# Reshaping a nanobody against a Staphylococcus sigma factor

The surface this nanobody covered was a mostly helical patch on a sigma-70 family RNA polymerase sigma factor from Staphylococcus, with exposed hydrophobic side chains bordered by polar and charged ones. Nothing was tested at the bench, so all structures and effects on binding are model predictions.

Target sequence: MRYDKATVKEFILNYHKTINSSDAYNEDIDIDDFFNVNDQAETHDIDNNIEESIFYNELEAVVERVATEKEHNLFLLLCNGVSFEKAGSIFGVKEARAKQMLNKLLDKLELV

Starting nanobody: EVQLVESGGGLVQAGGSLRLSCVASGITIENSILAWYRQPPGNERDWVATILRRLKLDADSVKGRFTVSRDNAKNTLYLQMNSLEPEDTATYYCWDPNNKIWGQGTLVTVSS

The two are predicted to dock like this:
């Protein structure tokens, strides 16, 4: 099954750990940087994240197609490390409702 | 202590533009999740936009017209509002879900 619920859930809730490094900054580039825009030394974390970034891009494209707006926004927030309680408060729903929203999205993804 | 102070509200004609500011103190806005809400007269607060690092989300009702952004040097969150409609009339609030702090709000009135 391409999008097993347990596997996708674990990915969504842990993806933020792969993006907490140098991706936090906006894309404005300091031209005074001695190295090009990518002055990041190729860190071990970046090398380990290539497969996860590819999977994320594929999954996000599917989510954008099948999810409601709130489900898509919840997906993005969770992938960026926002807790269910905080994501819920942003949309005016309780933590339990936010968890139910993710379960509904996972059901949709499993049917893809 | 965390404080959020909105400014930039006022009277504007339909089709016009306005930029709201939310100056933060007690937190570093660069790594914070922050949101804009609005409360139309006689109604509940509705979510408008959220920013977390490079992630920017907005409600369908304002998509394509409003843009959330930040200036890390000034520790300030912005909401650029274009193509304003009378339905955008509301008090606009800055919200910090981590500290559960609202700003005092800034009134935007859009005349037809």

Numbering runs sequentially along each chain and follows no antibody scheme. At the start, the binder's CDR2 laid L55 and L57 against target L76 and L77. Binder I33, Y37, W47 and P97 gathered around target I90, while CDR3 residues N98 and K100 reached target K86 and E85, respectively. Each round modified the current lead and was judged against it.

## Round 1: positions 33 and 50

Changing I to V at position 33 and T to I at position 50 ranked lower. The variant had no reliable docking pose. Binder I33 in CDR1 had rested on target V82 and I90, and T50 in CDR2 had grazed I90. Valine shortens one side chain and isoleucine removes the other's hydroxyl, but their effects could not be separated.

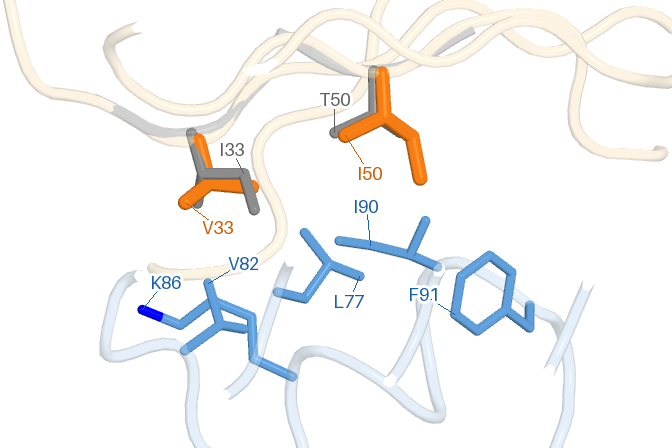
I to V at 33 and T to I at 50, laid onto the earlier pose, with old side chains gray, new ones orange and target residues, including V82 and I90, blue. Each close-up shows one of several predicted models, with close polar atoms joined by dashes; the text follows the consensus of the predictions, so the two can differ.

## Round 2: position 100

The change from K to W at position 100 also ranked lower. The lysine had formed a salt bridge with target E85, which a neutral, bulky indole cannot reproduce. That loss may be why no dependable pose emerged.

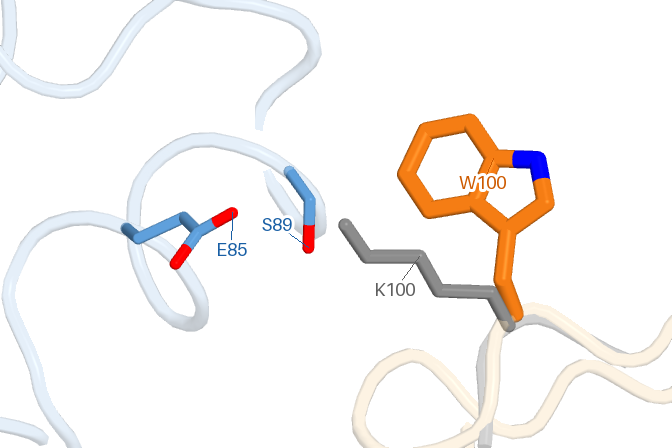
K to W at 100, overlaid on the earlier pose near target E85 and S89.

## Round 3: positions 30 and 33

With E to V at position 30 and I to F at position 33, the ranking stayed about level. Neither residue at CDR1 position 30 held a steady target contact. F33 kept target V82 and I90 and added L77 and K86, but binder P97 lost I90. The ring seemed to fit without a net benefit, and the starting design remained the current lead.

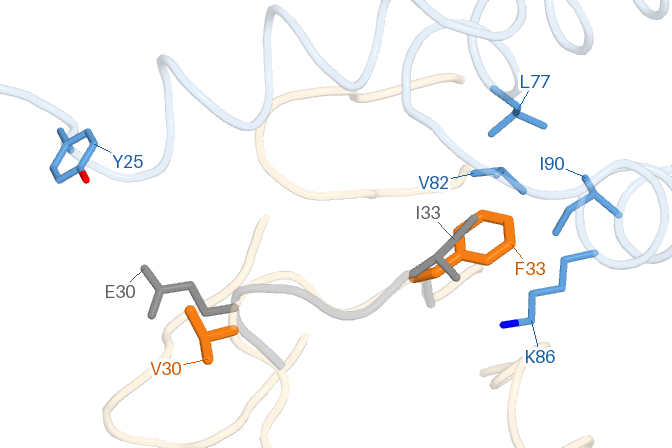
I to F at 33 and E to V at 30, with target L77, V82, K86 and I90.

## Round 4: positions 52 and 98

A lower rank followed L to M at position 52 and N to P at position 98. No convincing pose was found. L52 in CDR2 had only brushed target N80 and V82, whereas N98 had hydrogen-bonded to K86. Proline cannot make that side-chain bond and restricts the backbone, though the methionine may have contributed too.

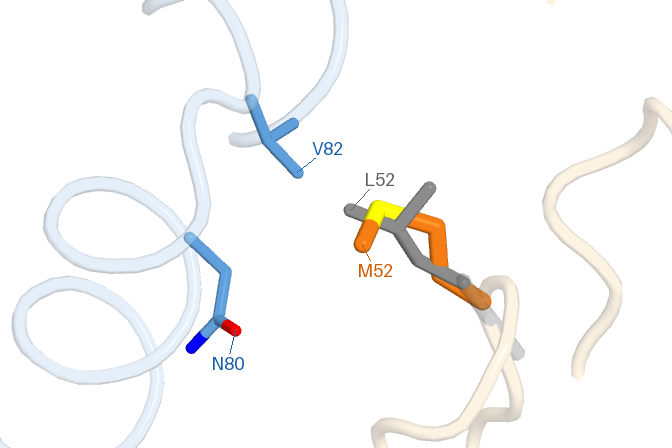
L to M at 52, near target N80 and V82.

## Round 5: positions 97 and 98

Together, P to F at position 97 and N to D at position 98 ranked far higher and became the current lead. P97 had touched target K86 and I90; F97 packed on I90. D98 replaced a neutral hydrogen bond to K86 with a salt bridge and also hydrogen-bonded to target Y25. Binder I33 lost its packing on I90, and Y37 its hydrogen bond to that residue's backbone.

A ring against an aliphatic side chain and an acid beside a lysine both make chemical sense, but neither change could be credited alone.

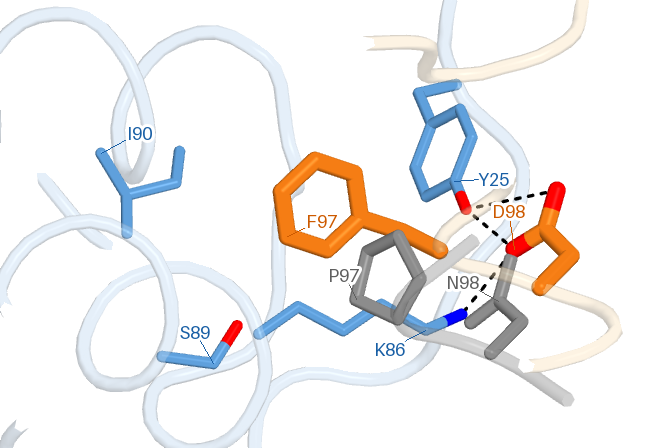
P to F at 97 and N to D at 98, with target Y25, K86, S89 and I90.

## Round 6: position 97

Going from F to W at position 97 ranked lower. The larger ring kept target I90 and added S89, and binder I33 gained K86, but framework W47 lost I90. The indole may have disturbed the shared packing around that isoleucine, so F97 stayed.

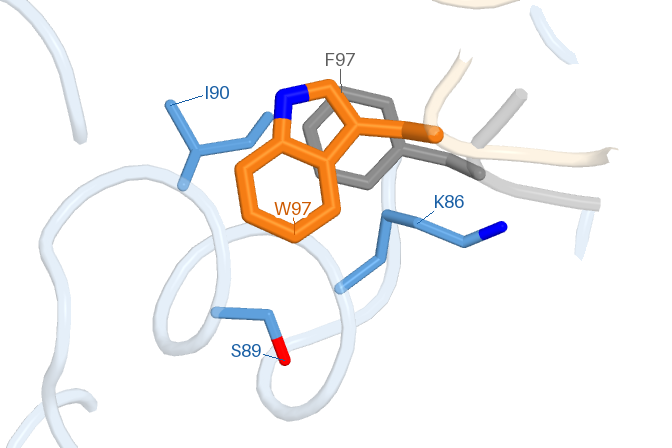
F to W at 97, beside target K86, S89 and I90.

## Round 7: position 52

The variant with L to F at position 52 ranked below the current lead. L52 had by now settled against target Y25, whereas phenylalanine lay on N80 and V82. Binder F97 also picked up S89. Leaving Y25 may have been costly, though the contacts offered no clear explanation.

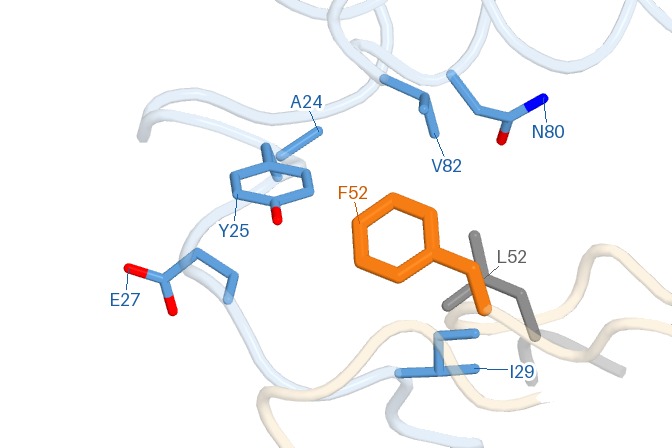
L to F at 52, with target Y25, N80 and V82.

## Round 8: positions 97 and 98

Combining F to S at position 97 with D to S at position 98 ranked far lower. The model could not place this binder with confidence. Small, neutral serines offered neither a ring for target I90 nor a charge for K86. This supported the importance of the CDR3 pair without showing which member mattered more.

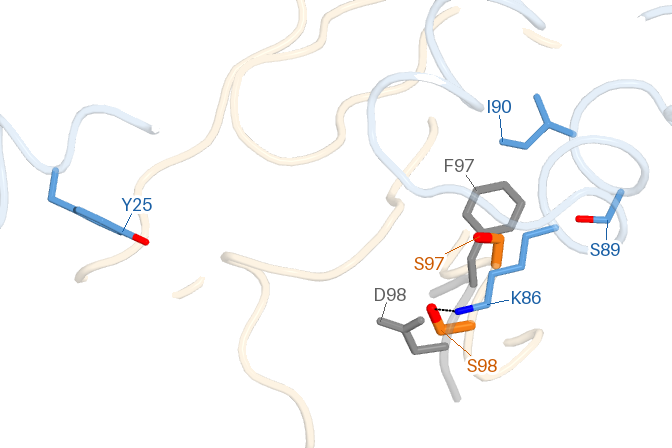
F to S at 97 and D to S at 98, near target Y25, K86 and I90.

## Round 9: positions 55 and 57

The rank fell sharply with L to I at position 55 and L to D at position 57. The leucines had covered target L76 and L77, along with N73 and N80, and the variant had no trustworthy pose. Aspartate would bring a charge onto a greasy surface, while isoleucine branches closer to the backbone; either could have spoiled the fit.

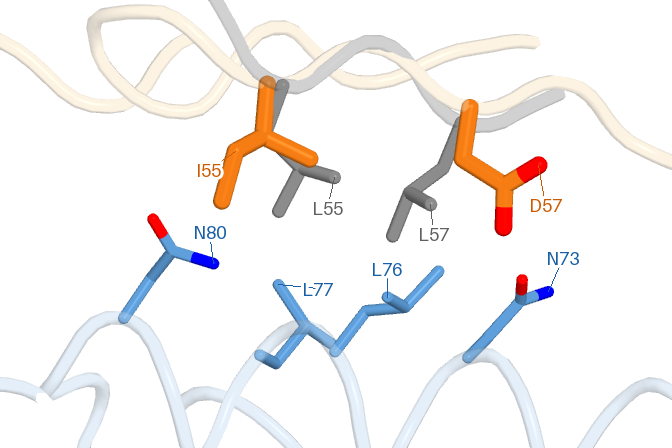
L to I at 55 and L to D at 57, overlaid on the earlier pose by target N73, L76, L77 and N80.

## Round 10: position 55

On its own, L to K at position 55 ranked far lower. Leucine had nestled against target L76, L77 and N80, and with lysine the placement became uncertain. A flexible, charged chain was probably a poor substitute for a compact hydrophobic one here.

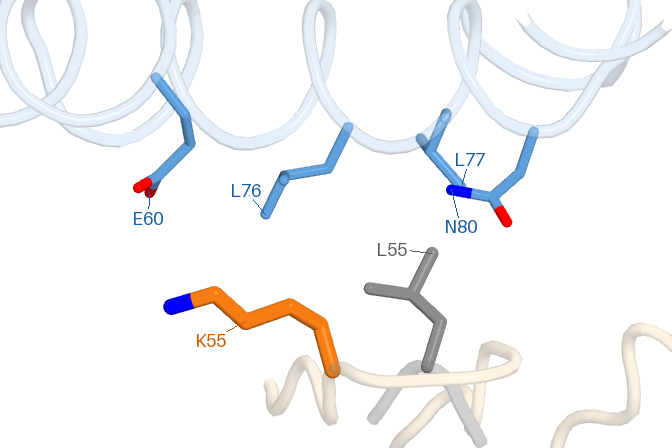
L to K at 55, with target E60, L76, L77 and N80.

## Round 11: positions 55 and 100

Next came L to F at position 55 and K to R at position 100, which ranked far lower. Phenylalanine kept the hydrophobic character facing target L76 and L77, and arginine the positive charge facing E85, yet no reliable pose resulted. Shape may therefore have mattered, at one position or both.

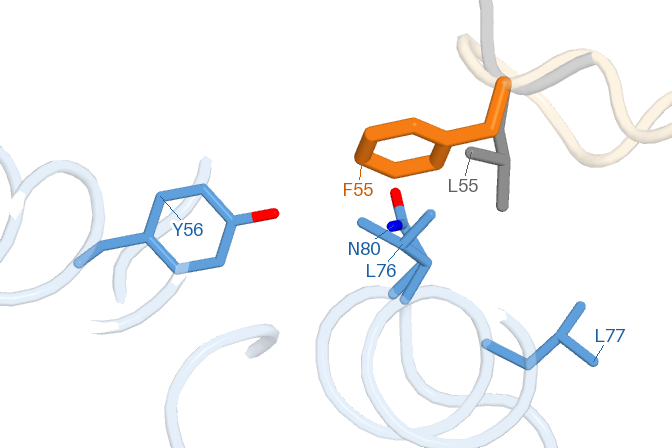
L to F at 55, laid onto the earlier pose near target L76, L77 and N80.

## Round 12: position 50

Swapping T to W at position 50 sent the design far lower in rank. In the current lead, the small threonine packed on target I90. Tryptophan gave no well-defined pose, suggesting that its bulk did not fit the existing arrangement.

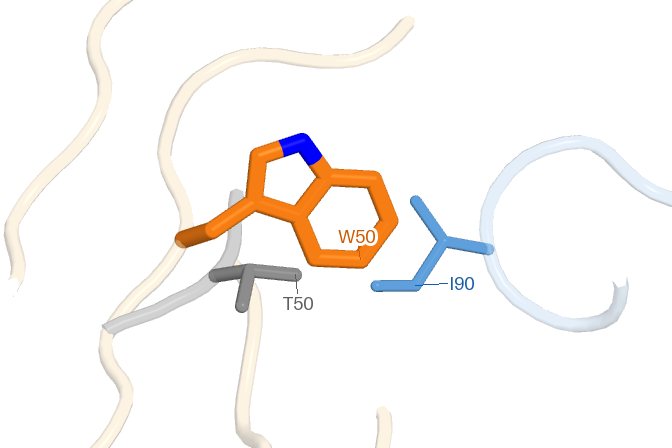
T to W at 50, next to target I90.

## Round 13: positions 52 and 53

The pairing of L to M at position 52 and R to H at position 53 ranked far lower. L52 had leaned on target Y25, while R53 had packed on D23 and A24 and hydrogen-bonded to the A24 backbone. The variant's pose was unresolved. Histidine lacks arginine's reach and is mostly neutral, but methionine could also have been responsible.

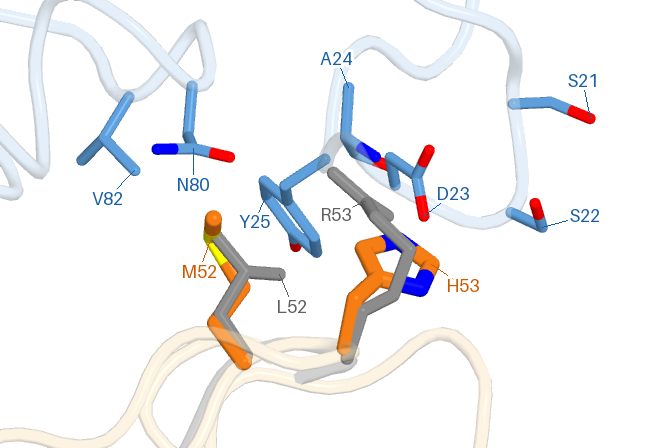
R to H at 53 and L to M at 52, with target D23, A24 and Y25.

## Round 14: positions 52 and 55

Introducing L to Y at position 52 and L to Y at position 55 ranked far lower as well. No credible pose remained to inspect. Broad rings with polar tips may have been hard to seat where leucines had met target Y25 on one side and L76, L77 and N80 on the other.

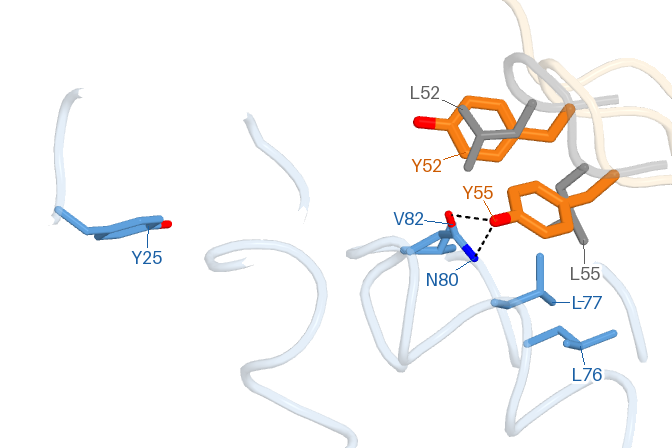
L to Y at both 52 and 55, near target Y25, L76, L77 and N80.

## Round 15: position 33

The single change of I to L at position 33 ranked higher and was carried forward into the current lead. Isoleucine had touched target Y25 and V82; leucine kept V82 and traded Y25 for K86. Moving the branch outward may have improved the fit at equal size. Contact with K86 was probably not the whole reason, since it had also appeared in rounds 3 and 6.

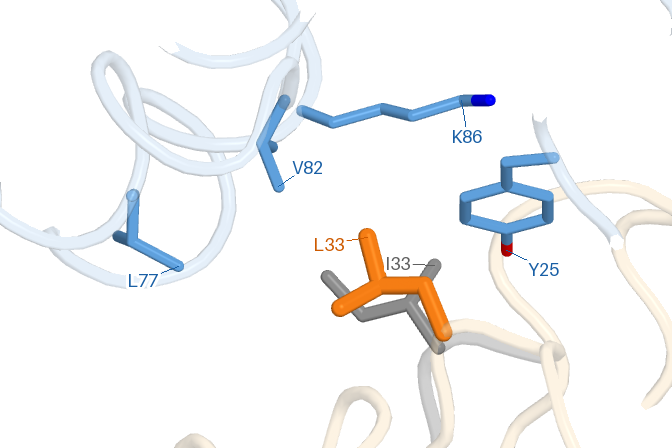
I to L at 33, with target Y25, V82 and K86.

## Round 16: positions 55 and 57

A design carrying L to Y at position 55 and L to F at position 57 ranked far lower. Y55 kept target L76 and N80 but lost L77, while F57 added L76 to its N73 and L77 contacts. Binder F97 gained S89, and T50 lost I90. The rings reached the leucine patch but apparently seated the binder less well.

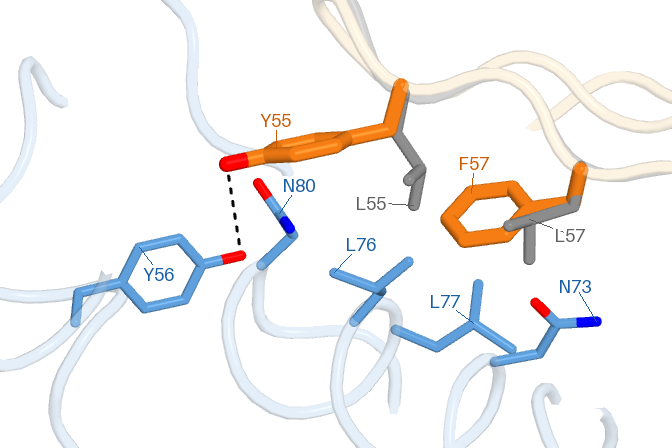
L to F at 57 and L to Y at 55, against target N73, L76, L77 and N80.

## Round 17: positions 50 and 100

With T to W at position 50 and K to R at position 100, the design ranked lower. W50 kept target I90, added L76 and L77 and hydrogen-bonded to N73. R100 formed a salt bridge with E85, which K100 by then only skimmed.

However, the binder shifted. Its L55 lost target L77 and N80, and L33 exchanged K86 for L77. Binder Y37 regained its bond to the I90 backbone and W47 reached E69. As in round 12, tryptophan seemed incompatible with the original seating, and the added contacts did not make up for it.

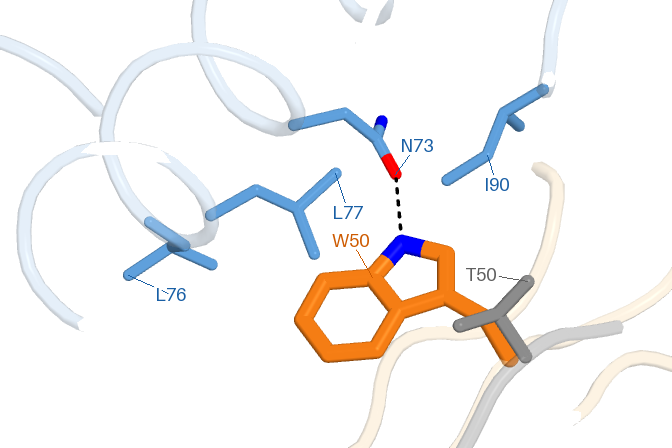
T to W at 50, with target N73, L76, L77 and I90.

## Round 18: positions 53 and 100

Changing R to Q at position 53 and K to D at position 100 ranked far lower. In the current lead, R53 hydrogen-bonded to target N20 and formed a salt bridge with D23; glutamine made only a glancing contact with N20. D100 had no stable partner. Binder T50 lost I90, although L57 gained L76 and D60 gained E69. Removing positive charge near target D23 and E85 plausibly hurt, but the two changes could not be disentangled.

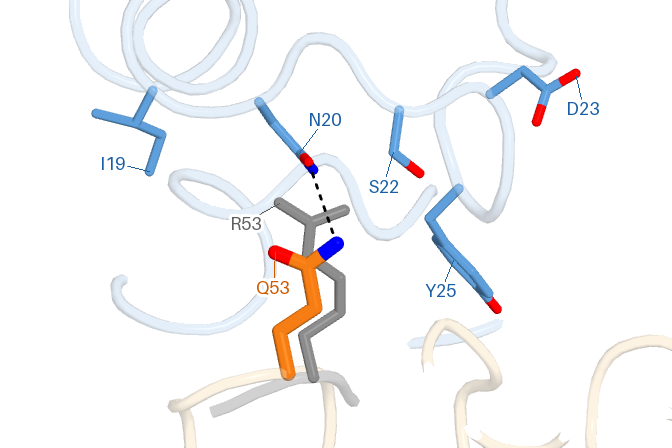
R to Q at 53, near target N20, D23 and Y25.

## The best design and what this target wants

The best design came from round 15, combining I to L at position 33, P to F at position 97 and N to D at position 98. It ranked far higher than the start, with a confidently predicted interface.

Final nanobody: EVQLVESGGGLVQAGGSLRLSCVASGITIENSLLAWYRQPPGNERDWVATILRRLKLDADSVKGRFTVSRDNAKNTLYLQMNSLEPEDTATYYCWDFDNKIWGQGTLVTVSS

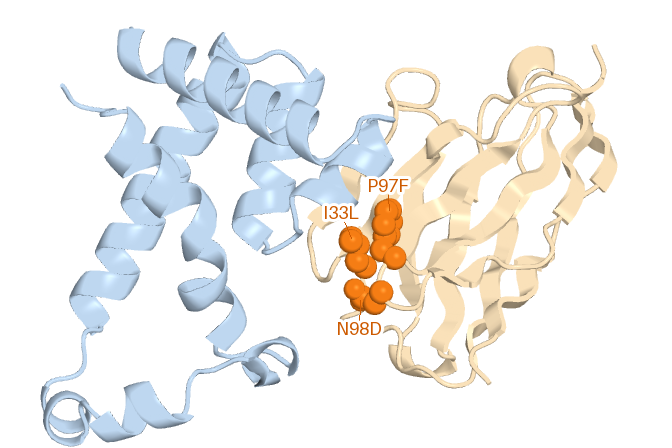
The whole final complex, with the target pale blue, the binder pale orange and side chains that differ from the start as orange spheres.

The predictions favored closely fitted hydrophobic packing: binder L55 and L57 over the target's L76 and L77 patch, L33 against V82 and K86, and W47, a small T50 and F97 around I90. Around that core they favored complementary charges, with binder D98 meeting target K86, R53 meeting D23 and framework K63 meeting E69. Leucine at 52 and lysine at 100 were never bettered, despite having little direct contact in the final model.

The predictions argued against tryptophan at 50, 97 or 100, phenylalanine at 52 and lysine at 55. Paired changes also cautioned, less specifically, against aromatics at 55, an acid at 57, losing R53 or stripping the ring and charge from 97 and 98. Above all, they favored side chains that fitted the existing pose over larger ones that simply touched more of the target.